# Nanobody mutations at the interface with a Listeriaceae GIY-YIG domain-containing protein

The target was a GIY-YIG domain-containing protein from Listeriaceae, or possibly one domain of it. Its site combined a β-strand with neighboring helical surfaces.

Target sequence: MASEKETRKEMINAYKQMKHRAGVYRFINKETGTYVMAASMDLKGIQNKYEFAKKMNMPGALPRLIEDEVAKYGMDAIVLEELELVDMKDEMNNQDIKEELDVLLELWHEKLSD

Starting nanobody: QVQLQESGGGLVQAGGSLRLSCAASGSLYTIISMGWYRQAPGKQRELVAAIFRGGRIKYANSVKGRFTISRDNAANTVYLQMNSLKPEDTAVYYCNVVLEDDAGIWFSYWGQGTQVTVSS

In silico complex, binder last:
């Protein structure tokens, strides 16, 4: 049987993942490959911004380069990609998370340059 | 905000040479990388060569020894010298520039593309 300590630790980690969806993402025009990539401490907020912009047809809520792409190709050309989440540890503070996000940005730039 | 001006494509016989140029202008911030990709009909866009900040250079295996990428930092211009061209090098060549702004947001820009056609 799974130990009570092991089950409780899994629940705490799941809660942290839900509360701290930090990671790297990009908005990409699937027609051209033009993108804006950034890190966020709150990917849920990024997803909400994307869904709002799409539902309300308000591309101005998105970065200017992406807004310009929408003007040429339409909103349906723009996809939000959540590239990678930070692997959250109990001891991480916000500075630790930001440092991990900086590393992820560099790694994904290299990966996307293949 | 950022414009890329590509030039230097055209028609050339196999064994010949071409030199591509891509000048970046506008709000350039910090340049992370500049490079060249190509896309042949029915194929996916693929890396040809890139220069990263810090000076590291990457080439596709298929072009090593024949193509040379270089950069003029003062002019924010990247070049691709293509020697010993083969018919399989025929493609649209795209300049790509990646920038980082002062808020830490990364922007990937693509040129319009320039046709390179190598006849046998």
């Amino acid at each position: 049987m799974a130990s009570e300590k092991e089950t409780r630790k899994e629940m705490i980690n799941a809660y942290k993942q839900m509360k701290h969806r930090a990671g790297v993402y990009r908005f990409i025009n699937k027609e051209t490959g033009t993108y804006v990539m950034a890190a966020s401490m709150d990917l849920k907020g990024i997803q909400n911004k994307y869904e709002f912009a799409k539902k309300m047809n308000m591309p101005g809520a998105l970065p200017r380069l992406i807004e310009d792409e929408v003007a040429k190709y339409g909103m349906d050309a723009i996809v939000l990609e959540e590239l990678e989440l930070v692997d959250m540890k109990d001891e991480m503070n916000n500075q630790d998370i930001k440092e991990e996000l900086d590393v992820l940005l560099e790694l994904w730039h290299e990966k996307l340059s293949d | 905000q950022v414009q890329l001006q590509e030039s230097g494509g055209g028609l050339v016989q196999a064994g010949g040479s071409l030199r591509l140029s891509c000048a970046a202008s506008g709000s350039l911030y910090t340049i992370i990388s500049m490079g060249w990709y190509r896309q042949a009909p029915g194929k996916q866009r693929e890396l040809v060569a890139a220069i990263f900040r810090g000076g590291r250079i990457k080439y596709a295996n298929s072009v090593k020894g024949r193509f040379t990428i270089s950069r003029d930092n003062a002019a924010n211009t990247v070049y691709l010298q293509m020697n010993s061209l083969k018919p399989e090098d025929t493609a649209v060549y795209y300049c790509n520039v990646v920038l980082e702004d002062d808020a830490g947001i990364w922007f990937s820009y693509w040129g319009q593309g320039t046709q390179v056609t190598v006849s046998s």

Residues are numbered sequentially along each chain, not by an antibody scheme. In the starting model, CDR3 paired its backbone with Tyr35 and Met37 of the target strand. Side chains from all three CDRs surrounded the target's helical His109, and basic CDR2 residues met target Glu106, Glu110 and Asp114.

All structures and outcomes were computed, and none came from an experiment. Each mutant was built from and compared with the incumbent, the best design up to that point.

## 1. G104T

Binding was evaluated for G104T, which was predicted to hurt it. Gly104 in CDR3 grazed target Leu105, and threonine added only marginal contact with target Ala38 and Asp102. These contacts did not explain the loss, although a β-branched residue may restrict a loop conformation open to glycine.

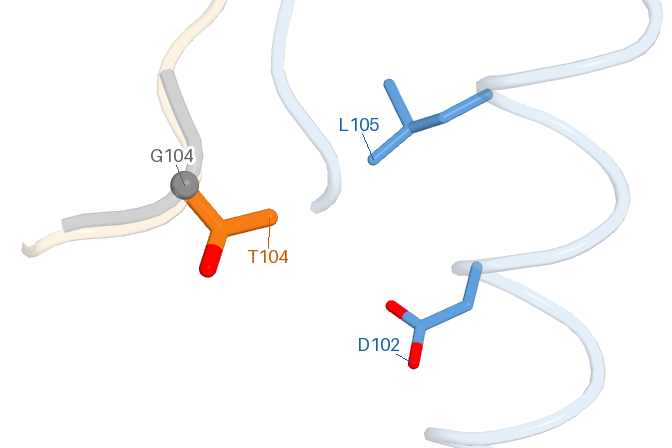
G104T near target Asp102 and Leu105, with the old residue gray, the new one orange and target residues blue. These views use one predicted model apiece and draw its polar contacts as dashes; a bond that most other predictions lack is treated as absent in the text.

## 2. W106N

Introducing W106N was expected to weaken binding greatly. Trp106 in CDR3 made a main-chain hydrogen bond with target Met37 and lay against that residue, Leu105, Glu106 and His109. Asparagine held no stable contact and the nanobody changed pose, suggesting that a large hydrophobic side chain anchored the loop between strand and helix.

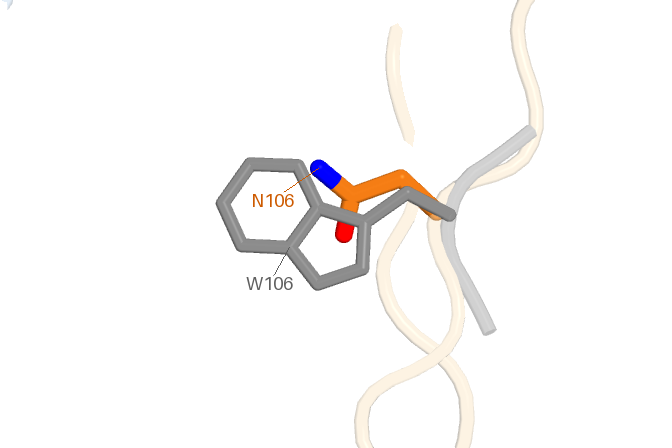
W106N, with the previous binder superimposed on the new pose.

## 3. F52Y, R53L and G104N

Our model estimated that F52Y, R53L and G104N together sharply diminished binding. In CDR2, Tyr52 retained phenylalanine's packing against target His109 and Ser113, reached Glu110 and hydrogen-bonded to Ser113. However, binder Leu53 could not replace arginine's salt bridge to target Glu106. In CDR3, Asn104 only brushed target Met37 and Ala38, and binder Ile105 lost its packing against the latter. No single cause was isolated.

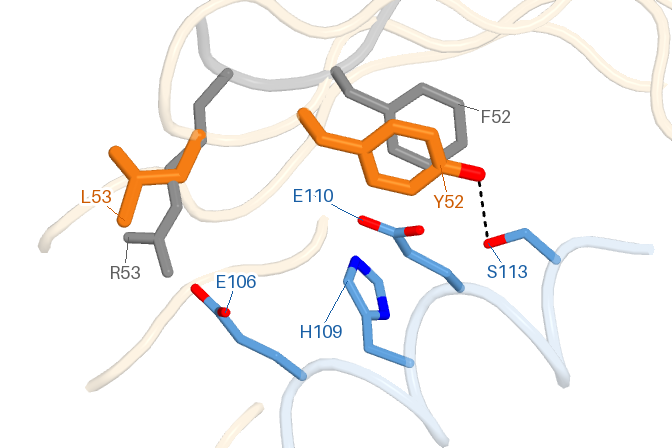
F52Y and R53L with target Glu106, His109, Glu110 and Ser113.

## 4. I32V and K58L

Evaluated together, I32V and K58L hurt predicted binding severely. Ile32 in CDR1 had rested against target His109, and Lys58 in CDR2 had formed a salt bridge with target Asp114. The mutant could not be placed reliably, so its contacts were unknown, but leucine cannot supply that charge pair.

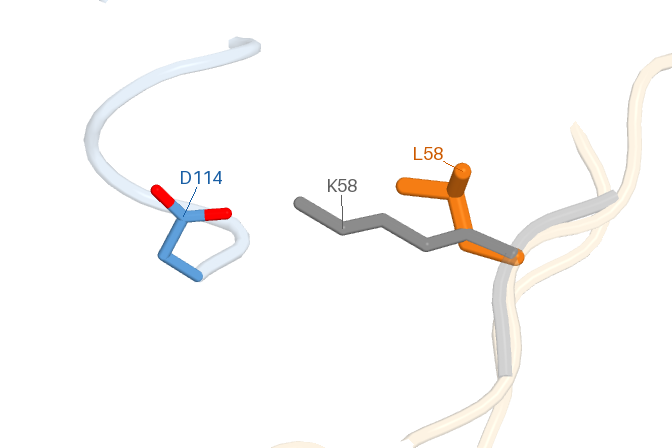
K58L near target Asp114, with the mutant superimposed on the incumbent's pose.

## 5. R53K and V98S

With R53K and V98S introduced, binding was expected to fall steeply. No trustworthy pose emerged. Lysine preserved the charge that had paired with target Glu106 but had a shorter reach, while serine removed nonpolar CDR3 surface that had met target His109. Either change could have been responsible.

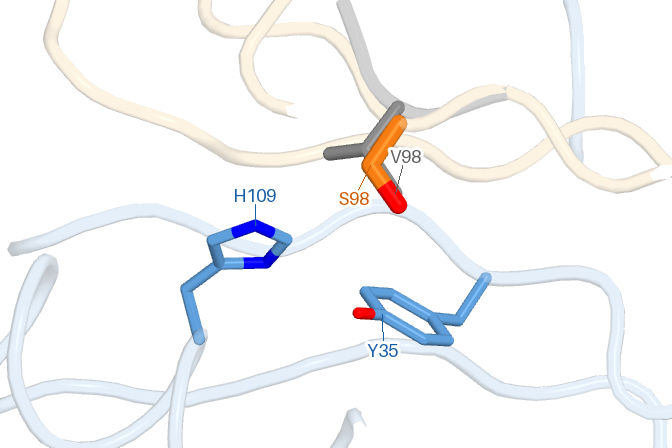
V98S near target Tyr35 and His109, with the mutant overlaid on the incumbent's pose.

## 6. V98E and G104E

The model estimated that V98E with G104E greatly diminished binding. Again the binder's placement was uncertain. Glutamate replaced the valine against target His109 and the glycine near target Leu105. Burial of a carboxylate, or repulsion from the acidic target helix, may have been costly.

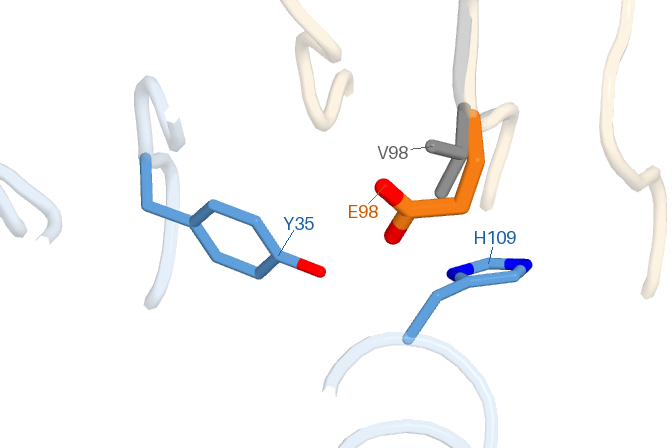
V98E near target Tyr35 and His109, with the mutant superimposed on the incumbent's pose.

## 7. I32V

Binding was evaluated for I32V alone, which was predicted to help, and this mutant became the incumbent. Valine, one carbon smaller, still lay against target His109, so the contacts offered no clear explanation. The result implicated K58L, alone or in combination, in the decline of mutant 4.

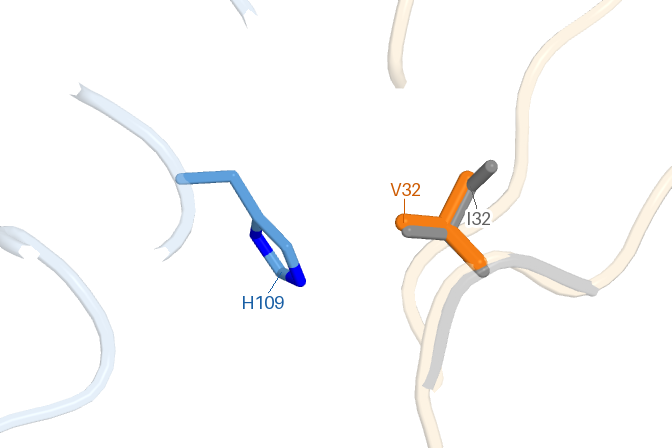
I32V beside target His109.

## 8. R56G

Introducing R56G was expected to weaken binding. Arg56 in CDR2 formed a salt bridge with target Glu110, whereas glycine made no persistent contact. This isolated mutation suggested that a positive charge facing the acidic helix was useful, although added loop flexibility may also have contributed.

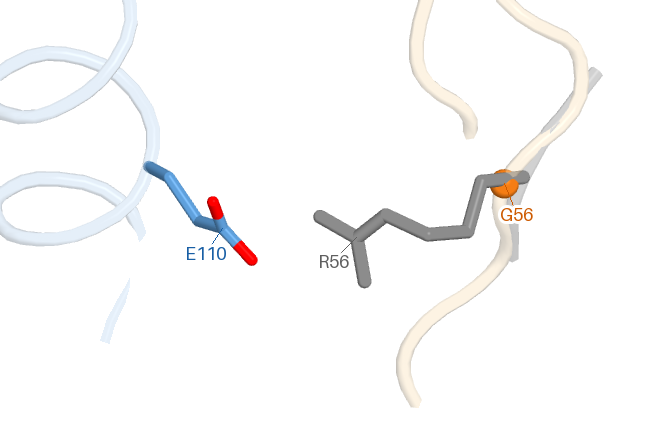
R56G beside target Glu110.

## 9. F52Y, R56E and Y109L

Our model estimated that F52Y, R56E and Y109L strongly diminished binding. Binder Glu56 lost the bridge to target Glu110 and probably repelled it. Binder Tyr52, unlike in mutant 3, left target His109 and Ser113. In CDR3, Leu109 gave up tyrosine's packing against target Leu65 and merely skimmed Thr34. These losses could not be weighed separately.

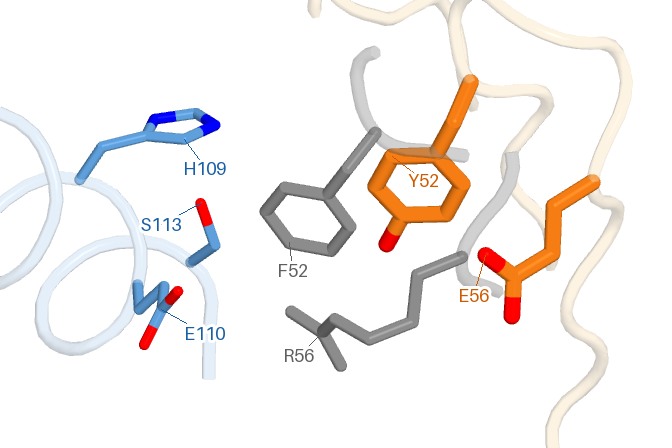
F52Y and R56E with target His109, Glu110 and Ser113.

## 10. V32N and W106Y

Assessed as a pair, V32N and W106Y hurt modelled binding substantially. Binder Asn32 still met target His109, but with a polar amide. Binder Tyr106 kept the main-chain bond and the packing against target Met37, Leu105 and His109, though not Glu106. Framework Arg45 also lost its hydrogen bond to the backbone of target Thr32.

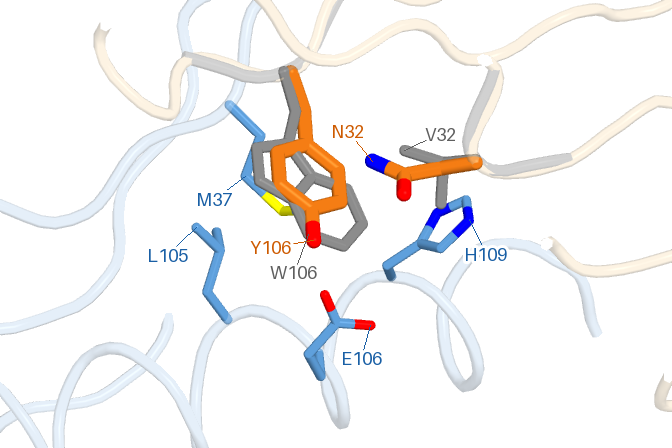
W106Y and V32N with target Met37, Leu105, Glu106 and His109.

## 11. E100R and W106Y

With E100R and W106Y introduced, binding was expected to improve, and both were carried forward. Binder Tyr106 made the same contacts as in mutant 10. In CDR3, Glu100 had made no stable contact, whereas Arg100 lightly touched target Glu106, whose salt bridge with binder Arg53 disappeared.

The charge reversal may have suited the acidic helix, but neither mutation was tested alone. Because tyrosine was acceptable here, V32N became the likelier liability in mutant 10.

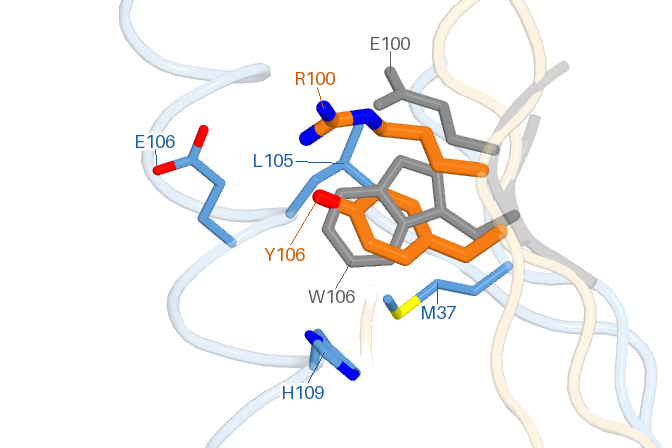
W106Y and E100R with target Met37, Leu105, Glu106 and His109.

## 12. Y106M and F107L

The model estimated that Y106M with F107L diminished binding. Binder Met106 kept tyrosine's contacts and added target Glu106, while binder Leu107 remained against target Val36 and Leu65. Binder Arg53 and Arg100 even gained salt bridges to target Glu106 and Asp102, respectively. The contacts thus did not explain the decline; rigid aromatic rings may have fitted these surfaces better.

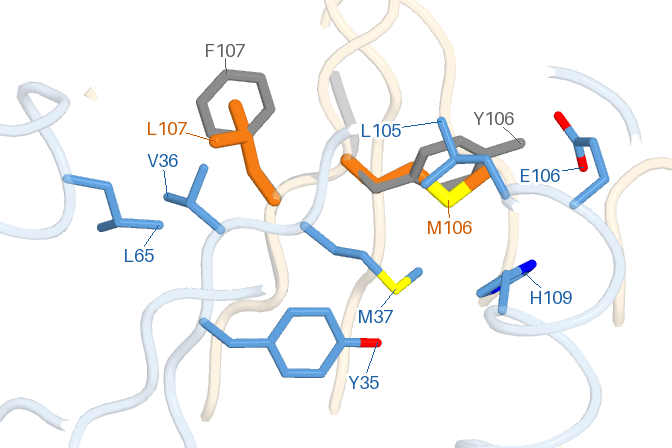
Y106M and F107L with target Val36, Met37, Leu65, Leu105, Glu106 and His109.

## 13. A103F

Binding was evaluated for A103F, which was predicted neither to help nor to hurt, and the incumbent was retained. Neither residue at this CDR3 position engaged the target steadily, so the ring apparently had nothing to cover. A new hydrogen bond between binder Gln1 and target Asp68 brought no evident benefit.

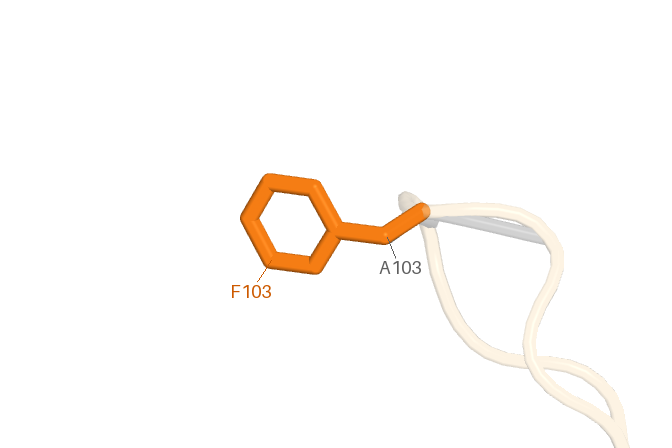
A103F in the binder.

## 14. Y106F, S108A and Y109A

Introducing Y106F, S108A and Y109A was expected to weaken binding greatly. Binder Phe106 and Ala108 preserved their packing and their main-chain bonds to the target strand, but binder Ala109 lost target Leu65 and only grazed Thr34. Elsewhere, binder Ser33 and Phe52 disengaged from target His109, and framework Tyr37 lost its bond to the backbone of target Ser113. As in mutant 9, a large decline accompanied removal of binder Tyr109, suggesting that its ring mattered without establishing it.

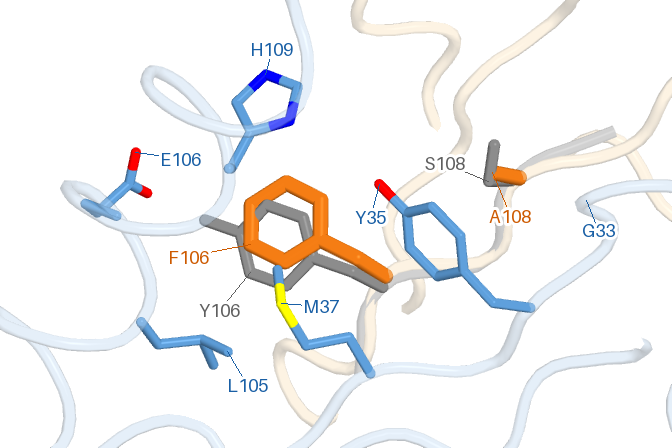
Y106F and S108A with target Gly33, Tyr35, Met37, Leu105, Glu106 and His109.

## 15. S108Q

Our model estimated that S108Q sharply diminished binding. Glutamine kept serine's contacts with target Tyr35 and added a hydrogen bond to the backbone of target Gly33. Framework Trp110, however, lost both its hydrogen bond and its packing with that glycine. The longer side chain appeared to displace a more valuable interaction.

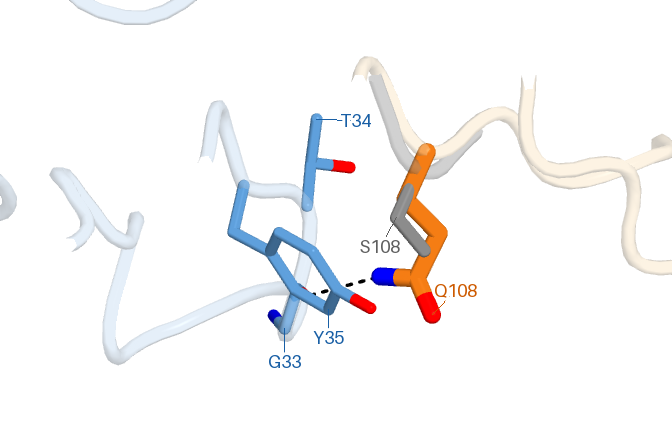
S108Q with target Gly33, Thr34 and Tyr35.

## 16. V32Q, F52L and V98Q

Evaluated together, V32Q, F52L and V98Q hurt computed binding severely. Both glutamines still lay against target His109, and hydrogen bonds appeared from binder Gln98 to target Ser113 and from the binder's Trp110 backbone to target Thr34. Yet binder Leu52 lost the ring's packing against target His109, Glu110 and Ser113. The bond from binder Ser33 to target His109 and the bridge from binder Arg56 to target Glu110 also vanished. New polar contacts apparently could not compensate for disturbing the histidine's surroundings.

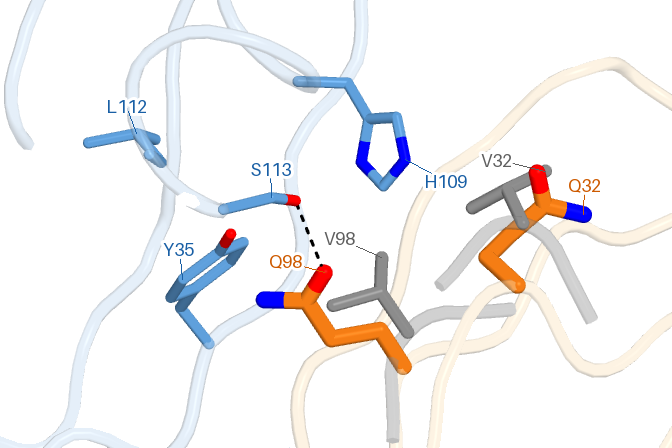
V98Q and V32Q with target Tyr35, His109, Leu112 and Ser113.

## 17. G54D, L99D and F107Y

With G54D, L99D and F107Y introduced, binding was expected to improve, and this mutant became the incumbent. Binder positions 54 in CDR2 and 99 in CDR3 had no persistent target contact before or after. Binder Tyr107 covered target Val36 and Leu65 as phenylalanine had. The contacts did not account for the gain, which could not be assigned to any one mutation.

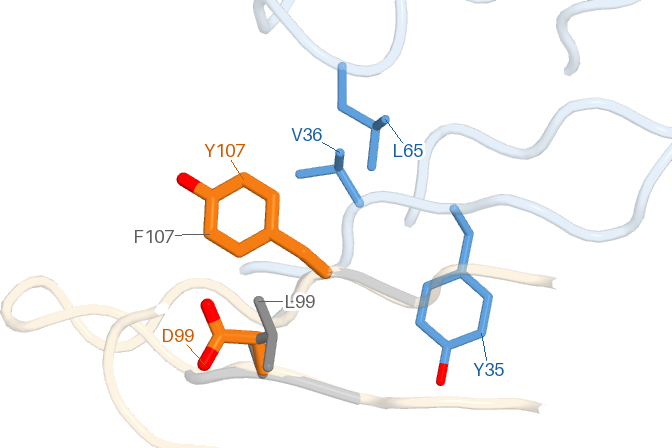
F107Y and L99D with target Tyr35, Val36 and Leu65.

## 18. S33N and K58N

The model estimated that S33N with K58N diminished binding. In CDR1, Asn33 retained a hydrogen bond to target His109. Binder Lys58 had lain against target Glu110, bonded to its backbone and formed a salt bridge with Asp114, whereas asparagine offered only a hydrogen bond to that aspartate. Binder Tyr37 also lost its bond to target Ser113, and binder Phe52 its packing against target His109, suggesting a looser fit along the helix.

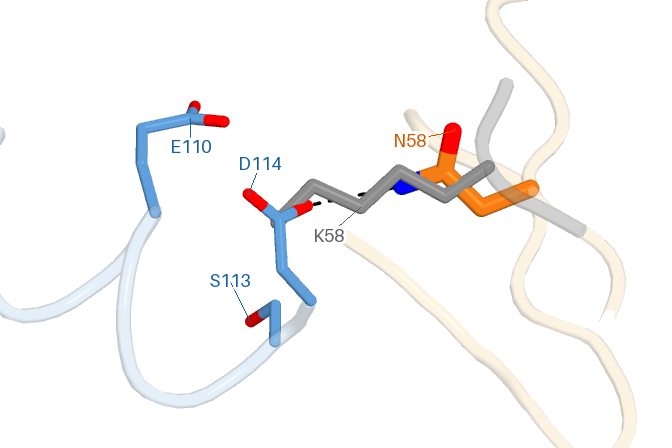
K58N with target Glu110, Ser113 and Asp114.

## Final design and interface preferences

The best design was mutant 17, carrying I32V, G54D, L99D, E100R, W106Y and F107Y. Its predicted binding was far better than that of the starting nanobody, and its interface was modelled with confidence.

Final sequence: QVQLQESGGGLVQAGGSLRLSCAASGSLYTIVSMGWYRQAPGKQRELVAAIFRDGRIKYANSVKGRFTISRDNAANTVYLQMNSLKPEDTAVYYCNVVDRDDAGIYYSYWGQGTQVTVSS

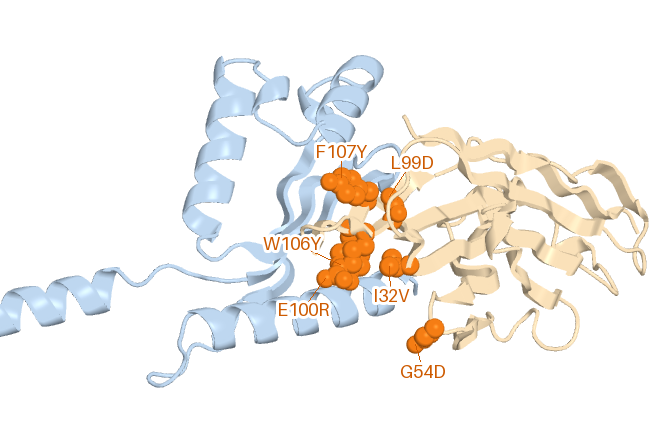
The final complex, with the target pale blue, the binder pale orange and side chains that differ from the start as orange spheres.

The predictions favored a CDR3 whose positions 106 and 108 paired with the backbone of target Met37 and Tyr35. The better designs had an aromatic residue at binder position 106, spanning strand and helix, and aromatics at 107 and 109 against target Leu65. A small residue at binder position 108 left room for framework Trp110, and glycine was preferred to threonine at 104.

Along the helix, the predictions favored enclosing target His109 with compact nonpolar residues at binder positions 32 and 98, a hydrogen-bonding serine at 33 and phenylalanine at 52. Long basic side chains at binder positions 56 and 58 complemented target Glu110 and Asp114. Although several of these inferences rested on combined mutations, the predictions argued against removing those charges, replacing the nonpolar residues around the histidine with polar ones, stripping the CDR3 rings or lengthening binder residue 108.